Designing a minibinder against alanine racemase

The binder covers a surface of alanine racemase from Pectinatus frisingensis made up of a beta strand, a neighboring helix and the loops around them. In the starting design, the third strand of the 63-residue minibinder pairs with that target strand through backbone hydrogen bonds, while its helix lies against the target's helix. Aromatic side chains fill much of the site, with charged ones around them.

Target sequence: MGTVHAKQPDVLLQNGADRLAVAELDEAIELRQHNITAPILVLGPVFPEQAPQAVLYGIDIPVFDYDTAQAFSAEAVNQHRNVRLHIKIDSGMGRIGYQPNEESIKEIKRINQLPGIVMEGIFTHFATADCINKSFTNEQYKRFKYVCTRLDEEGVKIKSAAW

Starting binder sequence: DSEYEFKRMIIAPGSPDEVTVVLEFETKKGNRIFIEIDIPKSLDVEETGRELAEEAEDFFNSN

All structures and binding effects described here are computed predictions, and none has been measured. Each variant is made from, and compared with, the current lead, which at first is the starting design.

1. E36D with N63K leaves predicted affinity about the same. The shorter binder Asp36 gives up a salt bridge to target Lys88 and contact with Leu43, but hydrogen-bonds to His125 and meets Phe123, perhaps an even trade. Binder residue 63 loses its contact with target Lys145.

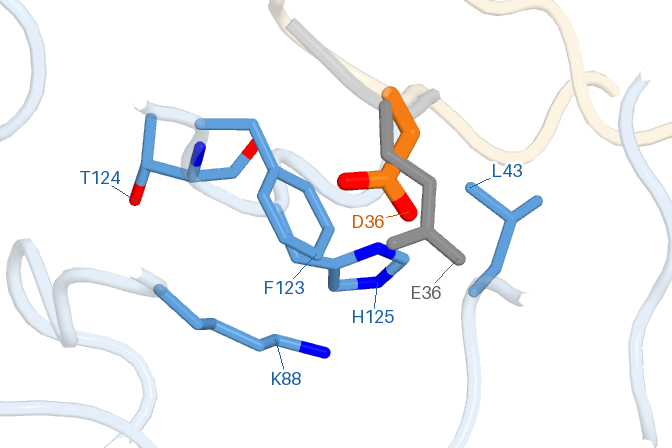
E36D, with the old side chain in gray, the new one in orange and target Leu43, Lys88, Phe123 and His125 in blue. Only one of the repeated predictions is pictured each time, with dashes for its possible hydrogen bonds; only those that persist from model to model count as bonds in the text.

2. I11L and A56I together bring no clear predicted change. Binder Leu11 rests against target Asn15, and the larger Ile56 reaches target Phe126 as well as Tyr141. Binder Phe60 loses contact with Tyr141, which may offset the added packing.

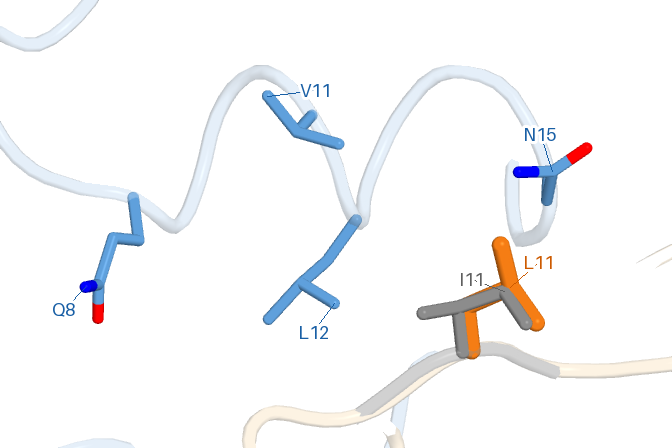
I11L beside target Gln8, Val11, Leu12 and Asn15.

3. N31Q plus E46D ties with the current lead by the score. Binder Gln31 still touches target Ile158 but no longer hydrogen-bonds to its backbone, suggesting that this bond is dispensable. Binder position 46 makes no lasting target contact with either side chain.

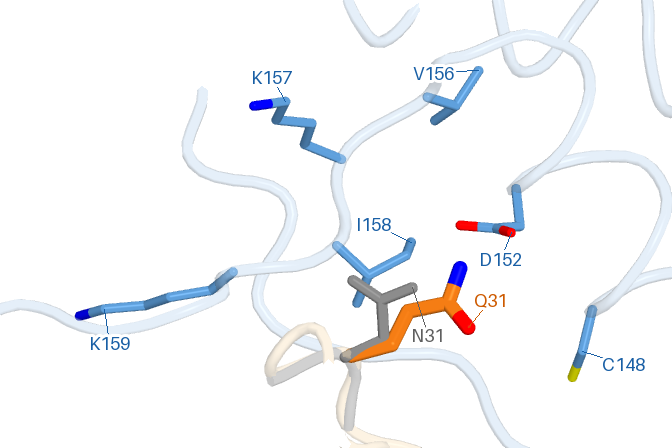
N31Q among target Asp152, Val156, Ile158 and Lys159.

4. N31P with F34T is expected to reduce affinity. Binder Pro31, which cannot donate a hydrogen bond, loses the one to target Ile158 and sits against Met119, Gly121 and Val156. Binder Thr34 keeps the strand pairing and touches target Phe123, but lacks the old ring's contacts with His86 and Gly121. Either mutation could be responsible.

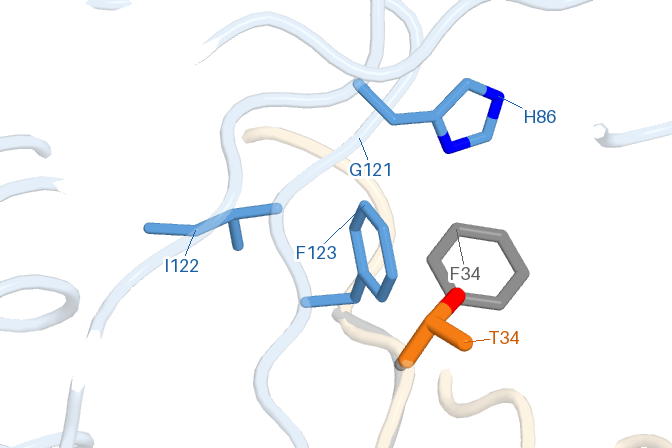
F34T with target His86, Gly121, Ile122 and Phe123.

5. For E18F and D38T, the prediction is essentially unchanged. Binder Phe18 leans on target Thr128, which the glutamate only grazed. Binder Thr38 hydrogen-bonds to target Thr128 instead of His125 and keeps the backbone bond to Ala129, so one polar contact may substitute for another.

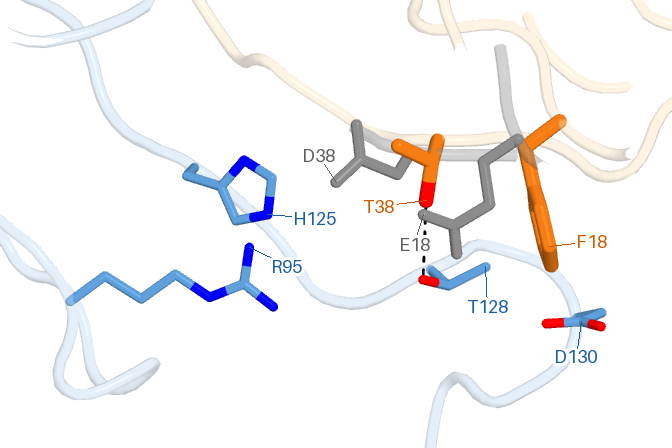
D38T and E18F near target Arg95, His125, Thr128 and Asp130.

6. Combining R32V and I35Y gives a predicted loss. Binder Val32 forfeits the salt bridge to target Glu120 and the backbone bond to Ile158. Binder Tyr35 exchanges contact with target Phe126 for Thr124, Tyr141 and Phe144. The missing polar bonds may matter, or a bulky phenol may fit poorly among these aromatic rings.

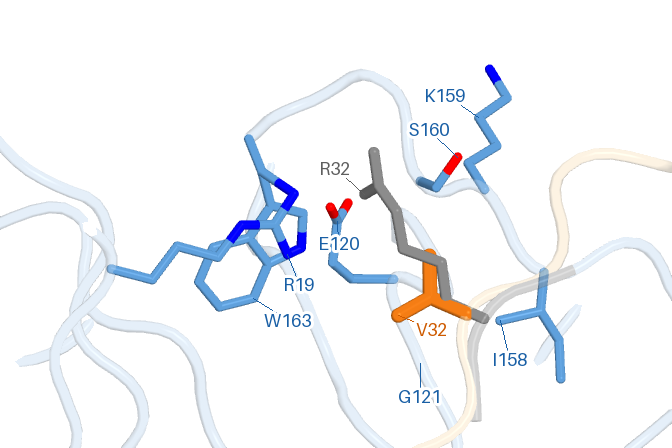
R32V amid target Arg19, Glu120, Ile158 and Ser160.

7. The variant carrying P40A and E46M is inferior by the score. Binder Ala40 loses the proline's contact with target Thr128, and the backbone bond between binder Asp38 and target Ala129 disappears. Binder Met46 picks up target Gln8. The rigid proline may have steadied the strand's end, although its effect is not isolated.

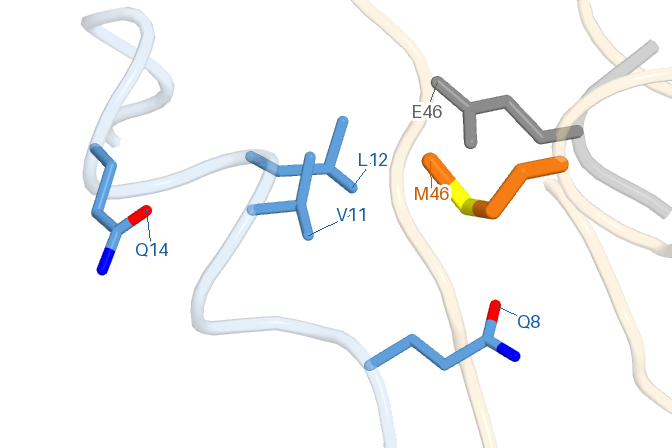
E46M next to target Gln8, Val11, Leu12 and Gln14.

8. F34V with E55Y lowers predicted affinity. Like threonine before it, binder Val34 retains target Phe123 but misses His86 and Gly121. Binder Tyr55 trades a salt bridge with target Lys134 for contact with Asn133. Both variants that shrink residue 34 point to a need for its ring, though each carries a second mutation.

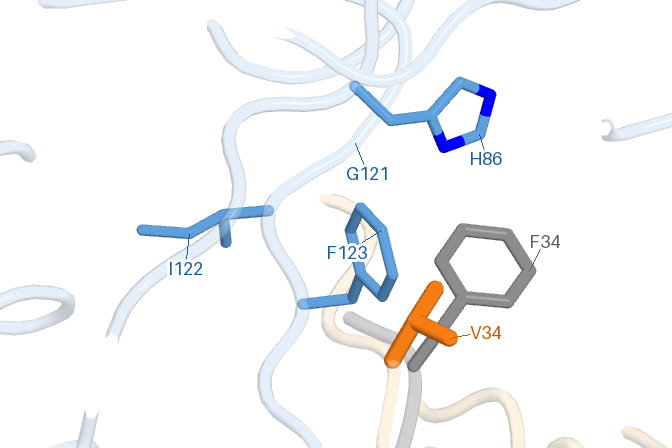
F34V with target His86, Gly121, Ile122 and Phe123.

9. R32N with E36Q is expected to enhance affinity, and this variant becomes the current lead. Binder Asn32 replaces the salt bridge to target Glu120 with a hydrogen bond to that residue's backbone, and removes a positive charge from beside target Arg19. Binder Gln36 loses the salt bridge to target Lys88 but keeps its strand pairing and contacts with Leu43 and His125. Binder Leu52 also meets target Ala129. Relief of charge repulsion is a plausible cause, but the two mutations share the credit.

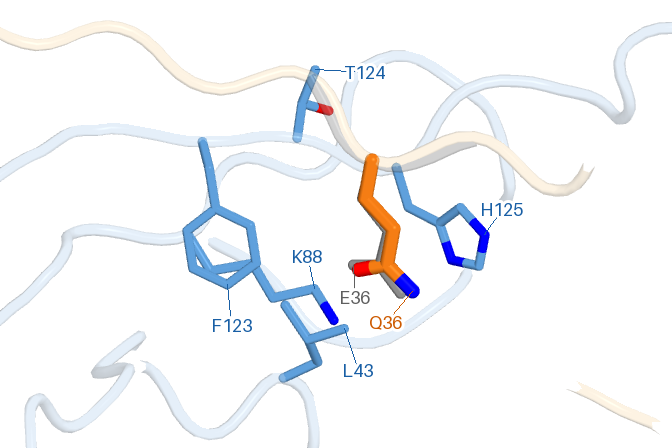
E36Q beside target Leu43, Lys88, Phe123 and His125.

10. Adding R8E and N31Q makes little predicted difference. Binder Glu8 escapes the like charge of target Arg19 only to face that of Asp18, formerly a salt-bridge partner, while hydrogen-bonding to the Asp18 backbone. These effects may cancel. Binder Gln31 drops hydrogen bonds to target Asp152 and Ile158 without an evident net cost.

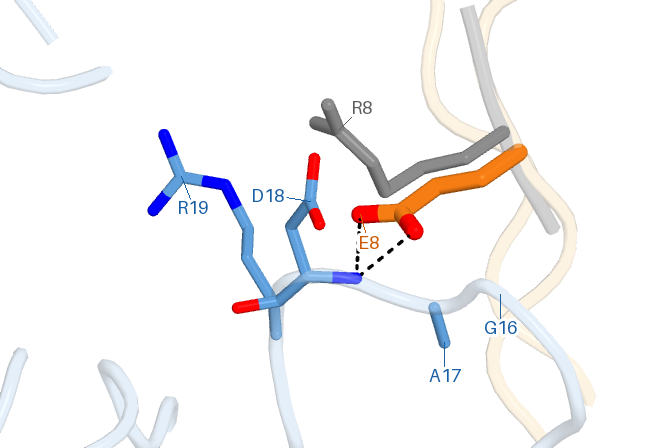
R8E alongside target Gly16, Ala17, Asp18 and Arg19.

11. G30Y and I39F produce a predicted loss. Binder residue 30 only skims the target before and after, and residue 39 touches target Ala129 either way, so their own contacts explain little. Elsewhere, binder Ile33 loses target Ile122 and binder Ile35 loses target Phe144, hinting that the added bulk shifts the strand.

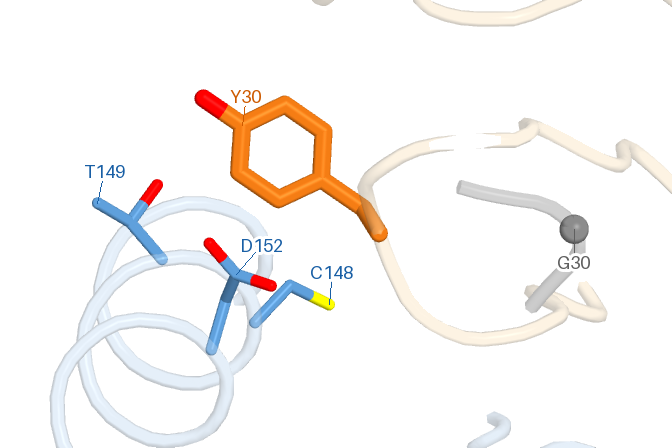
G30Y near target Cys148, Thr149 and Asp152, with the old binder superimposed on the new pose.

12. I11L with K29S is level with the current lead by the score. Binder Leu11 leaves target Leu12 and merely brushes Ala21. Binder Ser29 hydrogen-bonds to target Asp152, against which the lysine rested, so this loop seems to tolerate a small polar residue.

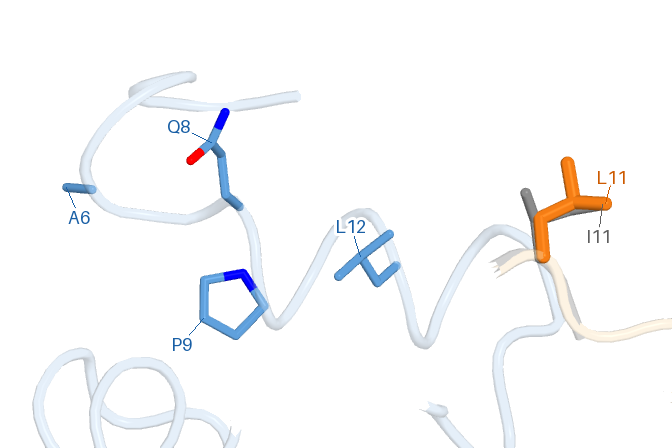
I11L with target Ala6, Gln8, Pro9 and Leu12.

13. With E18D and G30E, expected affinity holds roughly steady. Binder Asp18 has no stable target contact, and Glu30, like the glycine, only grazes target Ile158 and Lys159. Both positions appear peripheral. Binder Arg8 loses its salt bridge to target Asp18, while binder Asn32 gains a hydrogen bond to target Glu120.

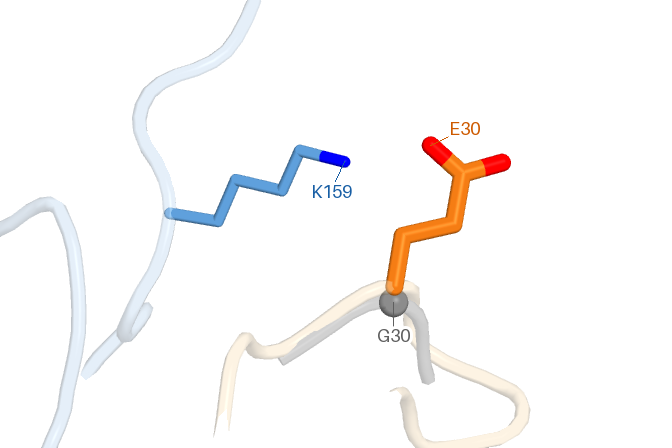
G30E beside target Lys159.

14. I11L paired with L52K is predicted to be about neutral. Binder Leu11 again loses target Leu12. Binder Lys52 preserves the contact with target Ala129, probably because the hydrocarbon part of lysine can stand in for leucine.

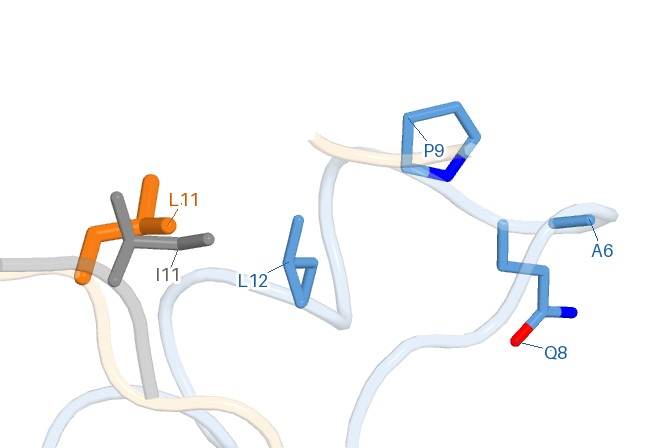
I11L near target Ala6, Gln8, Pro9 and Leu12.

15. E24Q and A56I yield a predicted gain, and both are carried into the current lead. Binder Gln24 holds target Arg19 by a hydrogen bond in place of a salt bridge, and binder Ile56 spans target Phe126 and Tyr141. New hydrogen bonds also link binder Thr27 and Lys29 to target Asp152, and binder Asn31 to the backbone of target Val156. Isoleucine plausibly suits the two aromatic rings, but A56I brought no gain in variant 2, so any benefit may depend on the accompanying mutations.

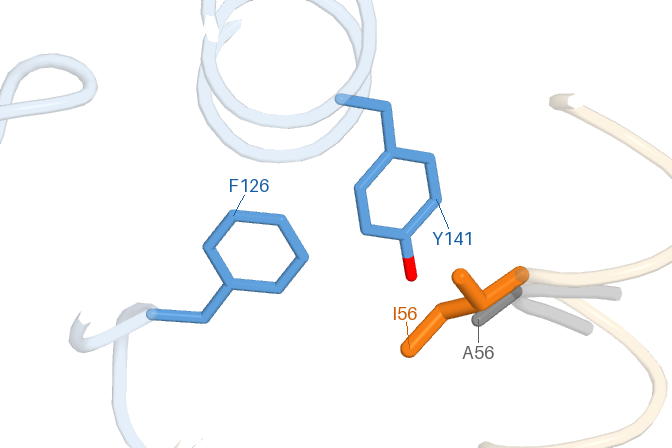
A56I with target Phe126 and Tyr141.

16. N32R with I37V is expected to reduce affinity sharply. Binder Arg32 regains the salt bridge to target Glu120, but again lies near the positive Arg19 and loses the backbone bond to Ile158. The smaller binder Val37 loses target Ala129 and hardly reaches Phe126. Hydrogen bonds from binder Gln24, Thr27 and Lys29 also vanish. Repulsion and looser packing may compound each other.

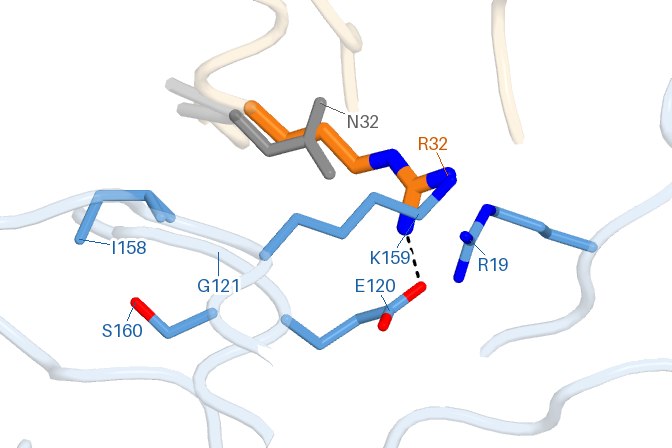
N32R among target Arg19, Glu120, Ile158 and Lys159.

17. Q24L with N32R is inferior to the current lead by the score. Binder Leu24 has no side-chain group to hydrogen-bond with target Arg19. Binder Arg32 bonds to target Glu120 and Ser160 but presses against Arg19, and hydrogen bonds to target Asp152 are lost. Both returns to arginine are consistent with a charge clash, though neither tests it alone.

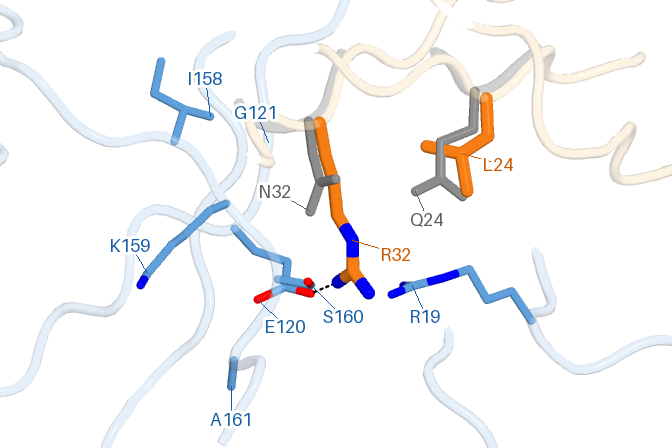
N32R and Q24L with target Arg19, Glu120, Ile158 and Ser160.

The best design overall is variant 15, which carries E24Q, R32N, E36Q and A56I and shows a large predicted gain over the start. Its interface is modelled with confidence.

Final binder sequence: DSEYEFKRMIIAPGSPDEVTVVLQFETKKGNNIFIQIDIPKSLDVEETGRELAEEIEDFFNSN

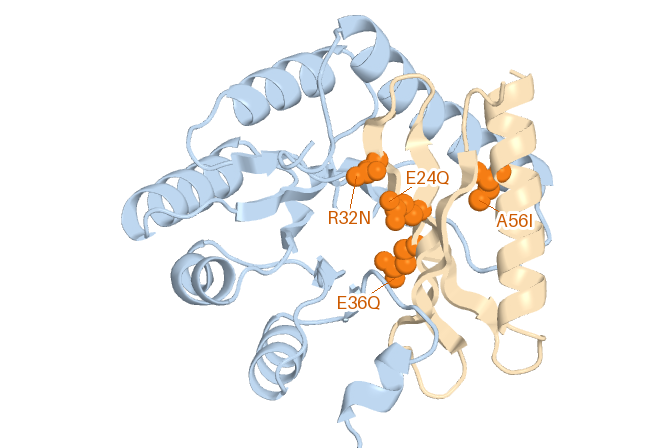
The whole final complex, with the target in pale blue, the binder in pale orange and side chains that differ from the start as orange spheres.

Against this target, the predictions favor a binder strand whose residues 32, 34, 36 and 38 form backbone bonds with target Ile122, Thr124, Phe126 and Ala129. Along that strand, they support keeping aromatic Phe34 against target His86 and Phe123, isoleucines at 33, 35 and 37 across the patch around target Phe126 and Phe144, and proline at 40. On the binder helix, the favored design sets hydrophobic Ile56, Phe59 and Phe60 around target Tyr141, with acidic Glu55 opposite target Lys134.

Near the target's charged Arg19, Lys88 and Glu120, the predictions favor neutral amides at binder positions 24, 32 and 36, even at the expense of salt bridges. Binder positions 11 and 18 appear tolerant. The changes to avoid are arginine at 32, smaller side chains at 34, 37 or 40, and bulky aromatics at 30, 35 or 39. Because the mutations come in pairs, each of these single-position preferences remains an inference.